Target, ubiquitin-related modifier 1 homolog from Caenorhabditis elegans: MSTIPVTIDFSGGAEFLVKAKAQKVQIPADSTLRDVLKFVRDNLVTDVHRINMLLNDDASEVAHGVITLINDTDTGLLLEYDTVIEAGDTITFVSTLHGG

Starting antibody Fv, numbered sequentially along each chain: VH: QVQLVESGGGVVRPGRSLRLSCAASGFTFSDSIMNWVRQAPGKGLEWVAYIANDGDQKYYRDSVKGRFTISRDDSKNTLYLQMNSLRTEDTAVYYCARDGYTLFGGVSVPIDMDVWGLGTTVTVSS VL: DIVMTQSPLSLSVTPGEPASISCRSSQSLLAYNGRSRLDWYLQKPGHSPQLLIYLASNRLSGVPDRFSGSGSGTEYTLKISRVEAEDVGVYYCMQDLTLPPTFGQGTKLEIK

The predicted pose of the binder on its target:
């Protein structure tokens, strides 16, 4: 099985749901953003009781108030959850509901 | 050869300070989450703190919050634990340990504390 | 904090015989993907701890196959199919489902 290196990054308050704000990992080649959501649910979230602050129940979408970036580009400008991840990509989860 | 070596332990009176160091070699220190775990004489293991690989996220057990500070210097491959206002119940061997990833079919699976240091002894007594 | 309770706290085993160590958690350690966030460590006399089993049942590379882990939810077991002299030490279970990570009290394994 072929794998690619990526960085998964969390900000805006999302970093409190994981052990570390930025994590370098190997994921399967040809993974989509949706596959990354499942990887995050399964491997990176440290508090399963708060996972719905980041992801919906089946990890098919991010929770309300969370946006995703790939290399600082909003995935809404790409193919959203169907965007194919490439080696060396940085995928960022940003919470926007944890203001003041 | 992945290796962690602690230093800086000693005998001190309550209320004093000590700084522990953990020298890392054989892996990319700047990519690793690092932990301190302690073991009181004749007792079990007790997690103390961790620091994320970027140095910004730090978490502490409740009994040491406000007294201990975990930090890292990636240019020296060194983890630190600054221990202030020491109490007799802080007497223990202190281990540093890294969190790692194993590869299952080439895909990363996170694992905790897969490498431990040798330990350094802290004795707090009057 | 999740409380981890081990039993027995001490056991003596004749070499070549099996051993079994239990670990119970105060809440389920199951993550969403069905993996149990439970590890086993061994601390040999005079040494630092070493990881044996991660995610309840997976042996770390280099760990002999006489060690096996099982369990789910709140109950977990470490088994040694044939105890050898090098297996002497204290075994700890640990959870990392929630912060802070917490250890069981330890189970001391001795040879009769």
């Amino acid at each position: 099985m072929s794998t690619i290196p990526v960085t998964i990054d969390f900000s805006g308050g999302a970093e409190f749901l994981v052990k570390a704000k930025a994590q370098k990992v190997q994921i399967p080649a040809d993974s989509t953003l949706r596959d990354v959501l499942k990887f995050v649910r399964d491997n990176l979230v440290t508090d399963v009781h708060r996972i719905n602050m980041l992801l919906n129940d089946d990890a098919s979408e991010v929770a309300h108030g969370v946006i995703t970036l790939i290399n600082d580009t909003d995935t809404g400008l790409l193919l959203e959850y169907d965007t194919v991840i490439e080696a060396g990509d940085t995928i960022t989860f940003v919470s926007t509901l944890h203001g003041g | 050869q992945v290796q962690l070596v602690e230093s800086g332990g000693g005998v001190v009176r309550p209320g004093r300070s000590l700084r522990l160091s953990c020298a890392a070699s054989g892996f990319t220190f700047s990519d690793s989450i690092m932990n301190w775990v302690r073991q009181a004489p004749g007792k079990g293991l007790e997690w103390v703190a961790y620091i994320a690989n970027d140095g910004d996220q730090k978490y502490y057990r409740d009994s040491v919050k406000g007294r201990f500070t975990i930090s890292r210097d990636d240019s020296k491959n060194t983890l630190y634990l600054q221990m202030n206002s020491l109490r007799t119940e802080d007497t223990a061997v202190y281990y540093c340990a890294r969190d790692g990833y194993t590869l299952f079919g080439g895909v990363s699976v996170p694992i905790d504390m897969d490498v431990w240091g040798l330990g350094t002894t802290v004795t707090v007594s009057s | 904090d999740i409380v981890m309770t081990q039993s027995p706290l001490s056991l003596s085993v004749t070499p070549g015989e099996p051993a079994s160590i239990s670990c119970r958690s105060s809440q389920s350690l199951l993550a969403y993907n069905g993996r149990s966030r439970l590890d086993w460590y061994l601390q040999k006399p005079g040494h630092s701890p070493q990881l044996l089993i991660y995610l309840a049942s997976n042996r770390l590379s280099g760990v002999p196959d006489r060690f096996s882990g099982s369990g789910s939810g709140t109950e977990y077991t470490l088994k040694i199919s044939r105890v050898e002299a090098e297996d002497v030490g204290v075994y700890y279970c640990m959870q990392d489902l929630t912060l802070p990570p917490t250890f069981g009290q330890g189970t001391k394994l001795e040879i009769k």

The site spanned a target loop around K19, the strand from A22 to P28, and a partly helical patch from F39 to I51. Heavy-chain CDR-H1 and CDR-H2 met the loop, while CDR-H3 paired with the strand and formed salt bridges to target K19. The light chain covered target R41, D42, V48 and I51. All structures and outcomes here were computed by structure prediction, and none was confirmed by experiment.

Round 1 made the replacement heavy-chain D31Q in CDR-H1, and predicted affinity stayed about the same. The aspartate had formed a salt bridge with target K24, which glutamine only grazed. That charge pair seemed dispensable, but the replacement was not kept.

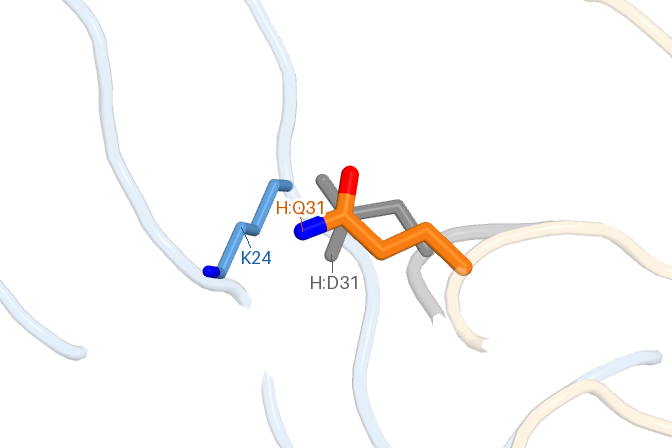
Heavy-chain D31Q beside target K24, with the old side chain gray, the new one orange and the target residue blue. In every panel, a dashed line is a polar contact in that particular model; the text counts only contacts that most of the models share.

Round 2 combined heavy-chain Q57N in CDR-H2 with light-chain L99N/P101Y in CDR-L3, and computed binding went down slightly. Heavy-chain position 57 moved its hydrogen bonds from the backbone of target E15 and K21 to that of F16 and V18. The light-chain positions, previously without steady contacts, gained hydrogen bonds, N99 to the target T46 backbone and Y101 to target K19. Some heavy-chain contacts were lost elsewhere, but no single replacement could be blamed, and the set was dropped.

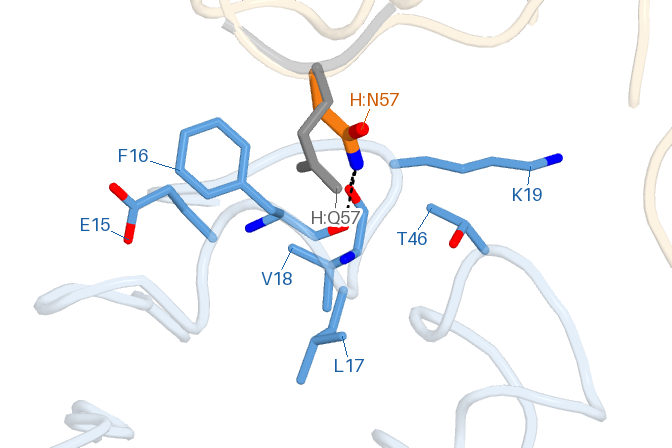
Heavy-chain Q57N near target E15, F16 and V18, with the old binder laid onto the new pose.

Light-chain Y32H, in CDR-L1, left predicted affinity essentially unchanged in round 3. Tyrosine had rested against target R41, V48 and I51, whereas histidine reached only R41. The wider contact apparently added little, and the starting design remained the best design so far.

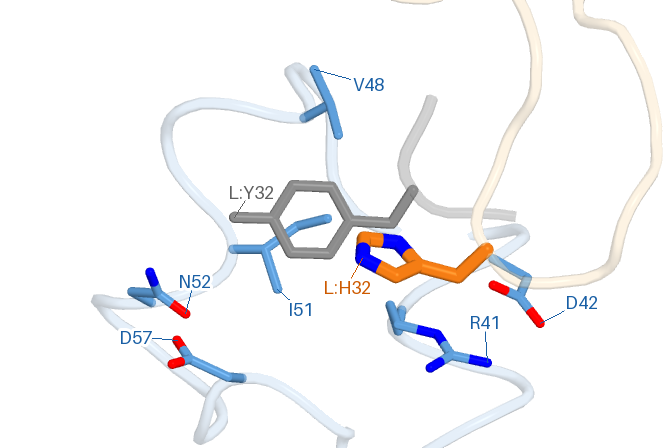
Light-chain Y32H with target R41, V48 and I51.

With heavy-chain L103I in CDR-H3, the round 4 design was predicted to bind more weakly. Leucine had lain against target Q26, but isoleucine found no lasting contact. Nearby heavy-chain S108 also lost its packing with target V25 and a hydrogen bond to the Q26 backbone. Branching closer to the main chain may have unsettled the loop's fit along the strand, so leucine stayed.

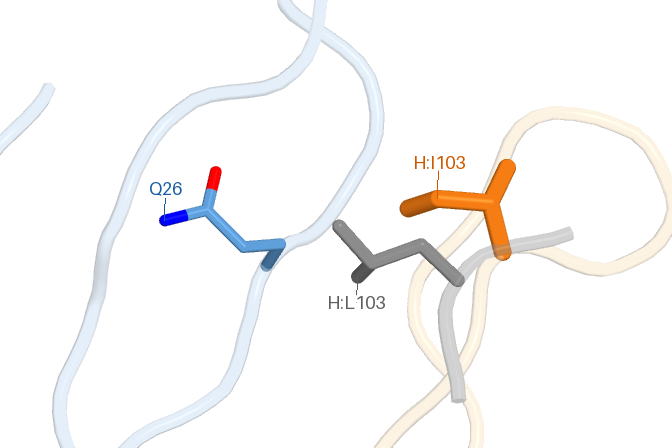
Heavy-chain L103I next to target Q26.

Round 5 tried heavy-chain Q57L, and computed binding held level. Leucine gave up glutamine's hydrogen bonds to the target backbone and leaned on target E15 and F16. Nonpolar contact may have offset the lost bonds, and the replacement was not adopted.

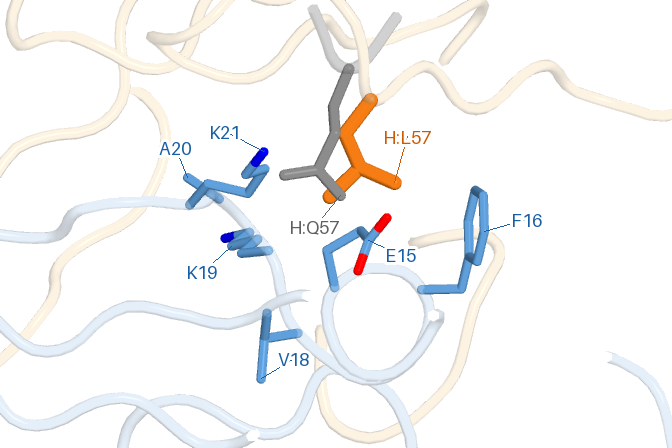
Heavy-chain Q57L among target E15, F16, A20 and K21.

In round 6, light-chain A31F in CDR-L1 increased predicted affinity. Alanine had made no steady contact, while the phenyl ring reached target R41, D42, V48 and I51, taking over V48 from light-chain Y32. A large nonpolar side chain probably suited the valine, the isoleucine and the aliphatic stem of the arginine. This became the best design so far.

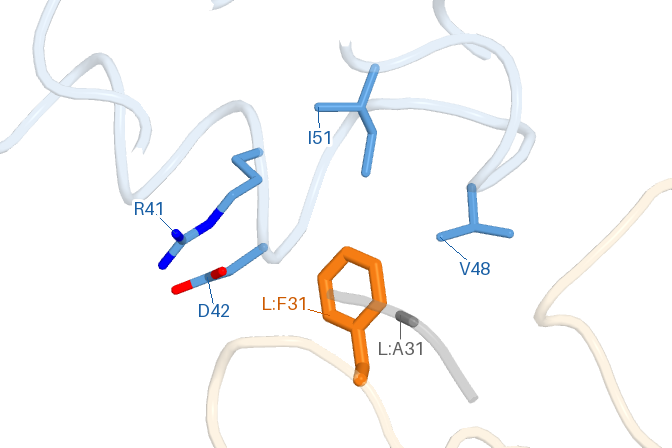
Light-chain A31F with target R41, D42, V48 and I51.

Round 7 added light-chain Y32D, which was predicted to destabilize the complex slightly. Aspartate formed a salt bridge with target R41 but lost tyrosine's contact with I51. Since histidine had shed that contact harmlessly, the cost may instead have come from placing a charge beside a nonpolar patch. Tyrosine was retained.

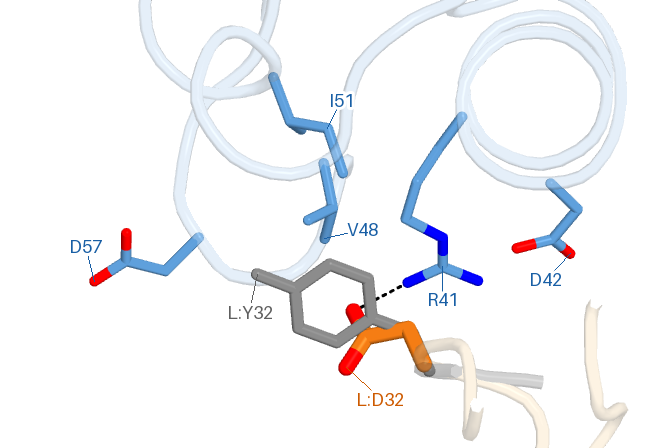
Light-chain Y32D near target R41 and I51.

Round 8 joined heavy-chain G105M/S108W in CDR-H3 to light-chain Y32A, and predicted affinity decreased. Heavy-chain S108 had hydrogen-bonded to the target Q26 backbone and touched V25; tryptophan kept only packing against Q26. Heavy-chain M105 found no steady partner, and light-chain A32 barely reached target R41. Lost strand pairing was a plausible cause, though not an isolated one, and the set was discarded.

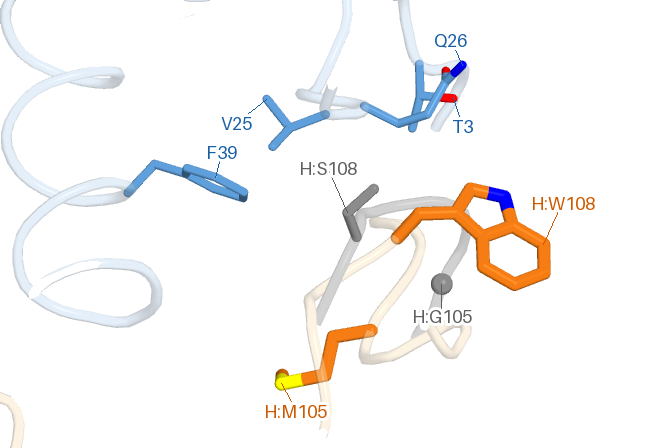
Heavy-chain G105M/S108W with target T3, V25, Q26 and F39.

Heavy-chain S108Q with light-chain L97I/T98D sent computed binding sharply down in round 9. Heavy-chain S108 and light-chain L97 had each paired backbone to backbone with the target, at Q26 and V48 respectively, while light-chain T98 had brushed target D47, V48 and H49. The variant could not be placed reliably, so no new contacts could explain the drop, and it was set aside.

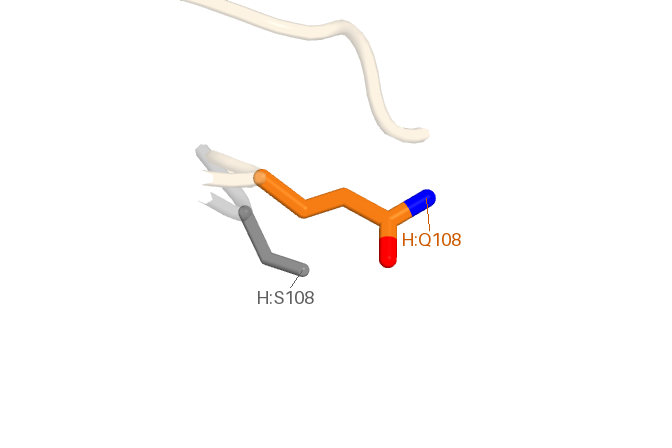
Heavy-chain S108Q, with the old binder laid onto the new pose and no target residue close enough to draw.

Round 10 brought heavy-chain Q57W/V107H and light-chain Y32K, and the design was predicted to bind far more weakly. Heavy-chain V107 had sat against the nonpolar target residues P28 and F39, and light-chain Y32 beside target R41. A polar histidine and a like-charged lysine might have suited those places poorly, but the pose was too uncertain to tell. None was kept.

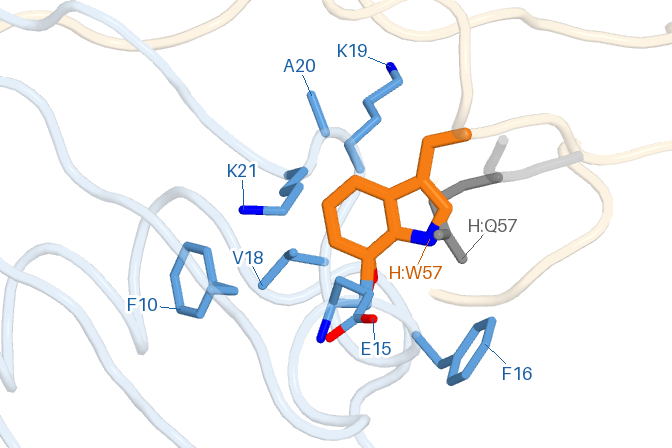
Heavy-chain Q57W with target F10, E15, F16 and K19.

In round 11, heavy-chain Q57Y decreased predicted affinity slightly. Tyrosine preserved glutamine's packing with target E15 and F16, adding a hydrogen bond to E15 and contact with K21. However, heavy-chain D99 lost its salt bridge to target K19, and heavy-chain Y101 lost target Q23 and V25. Those losses may have outweighed the local gains, and glutamine stayed.

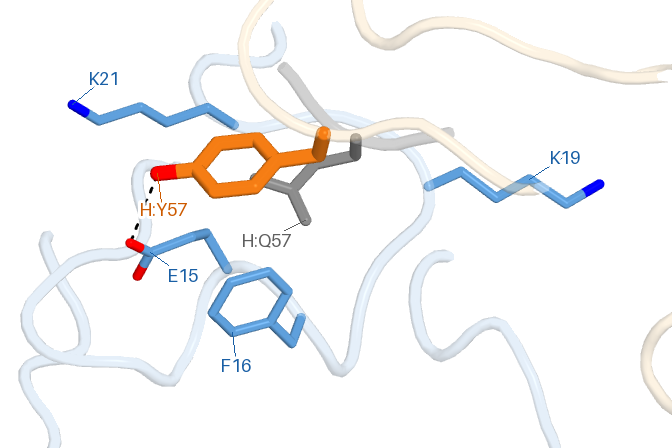
Heavy-chain Q57Y beside target E15, F16, K19 and K21.

Light-chain L99H made no appreciable difference to computed binding in round 12. Leucine had skimmed target T46 and D47, and histidine skimmed only T46, consistent with a peripheral side chain. It was not carried forward.

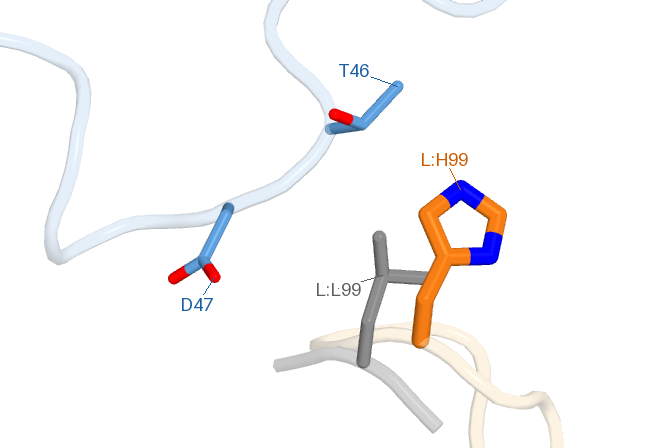
Light-chain L99H near target T46 and D47.

Round 13 made heavy-chain Y50W/N53D/S108Y, which was predicted to destabilize the complex greatly. In CDR-H2, heavy-chain Y50 had touched target K19 and heavy-chain N53 had bonded to the target K21 backbone. No dependable pose emerged to explain the result, and the variant was dropped. As in rounds 8 and 9, a larger residue had replaced heavy-chain S108.

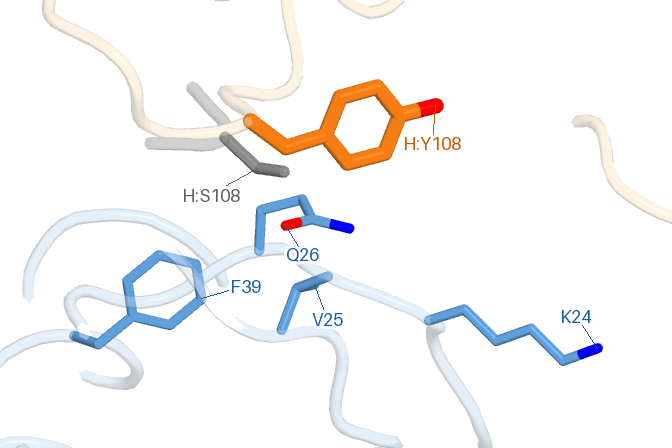
Heavy-chain S108Y with target K24, V25, Q26 and F39.

Round 14 combined heavy-chain Y101F/P110L in CDR-H3 with light-chain L99N, and computed binding went up. Without the hydroxyl, heavy-chain F101 traded a hydrogen bond to target Q23 for packing and still touched V25. Heavy-chain L110 kept proline's contact with target N43 and added a hydrogen bond through its own backbone, possibly because leucine has the amide hydrogen that proline lacks. Light-chain N99 remained peripheral. The gain came despite heavy-chain D99 and D112 losing their salt bridges to target K19, and could not be assigned to one replacement. All three entered the best design so far.

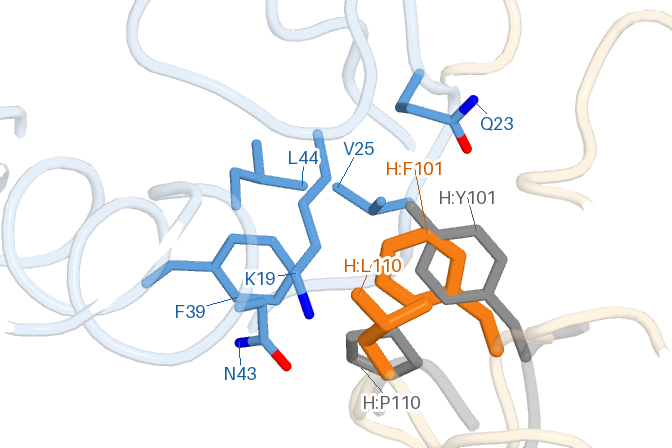
Heavy-chain Y101F/P110L with target Q23, V25, F39 and N43.

With light-chain D96Q in CDR-L3, predicted affinity was about unchanged in round 15. A faint contact with target K19 gave way to one with T46. Heavy-chain D99 and D112 regained their salt bridges to target K19, and light-chain R37 no longer crowded it with a like charge. These charge pairings apparently had little net effect, and aspartate stayed.

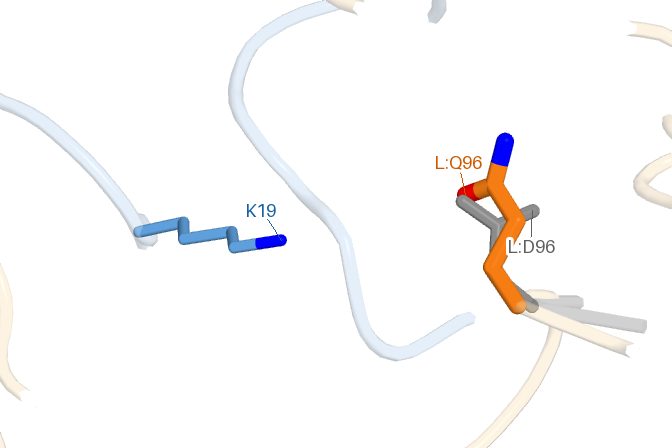
Light-chain D96Q near target K19.

Round 16 tried heavy-chain Q57N alone, and the design was predicted to bind more tightly. Glutamine by then touched only target F16. Asparagine kept that contact and hydrogen-bonded to the F16 and V18 backbone, suggesting that the shorter amide fitted this spot better. Elsewhere, heavy-chain F101 reached target L44 and heavy-chain D112 regained target K19. The replacement was kept. The same hydrogen bonds had appeared in round 2, which cast suspicion on light-chain P101Y there, although the backgrounds differed.

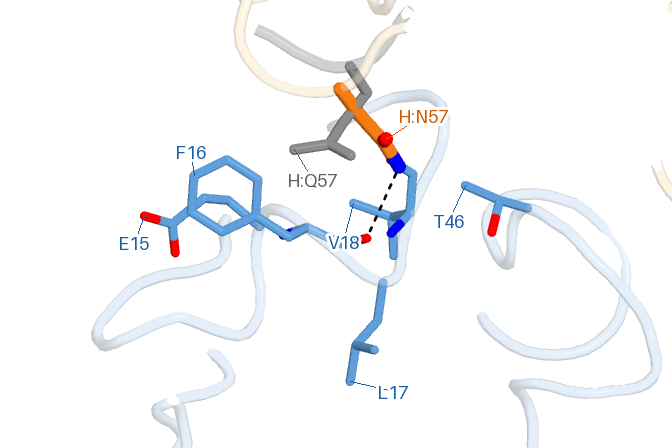
Heavy-chain Q57N with target E15, F16, L17 and V18.

The best design overall carried heavy-chain Q57N/Y101F/P110L and light-chain A31F/L99N. Its interface was modelled with confidence, and it was predicted to bind far more tightly than the start.

Final design: VH: QVQLVESGGGVVRPGRSLRLSCAASGFTFSDSIMNWVRQAPGKGLEWVAYIANDGDNKYYRDSVKGRFTISRDDSKNTLYLQMNSLRTEDTAVYYCARDGFTLFGGVSVLIDMDVWGLGTTVTVSS VL: DIVMTQSPLSLSVTPGEPASISCRSSQSLLFYNGRSRLDWYLQKPGHSPQLLIYLASNRLSGVPDRFSGSGSGTEYTLKISRVEAEDVGVYYCMQDLTNPPTFGQGTKLEIK

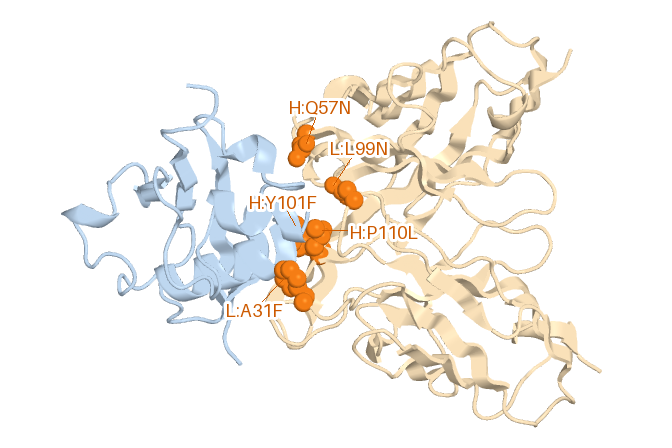
The whole final complex, with the target pale blue, the binder pale orange and side chains that differ from the start as orange spheres.

The predictions favored a large nonpolar ring at light-chain 31, against target R41, V48 and I51, and a short amide at heavy-chain 57, bonded to the target F16 and V18 backbone. Each was supported by a single replacement. Along the target strand, they favored heavy-chain L103 over isoleucine, and a small heavy-chain S108 paired with target Q26. Heavy-chain F101, against target V25, F39 and L44, and heavy-chain L110, against target K19 and N43, were favored only as a group with light-chain N99.

The predictions leaned slightly against tyrosine at heavy-chain 57 and aspartate at light-chain 32. Every variant that enlarged heavy-chain S108 lost predicted affinity, though each carried other replacements too. Salt bridges to target K19, K24 and R41 were poor guides to the outcome; well-placed nonpolar packing and hydrogen bonds involving the backbone accompanied the computed gains.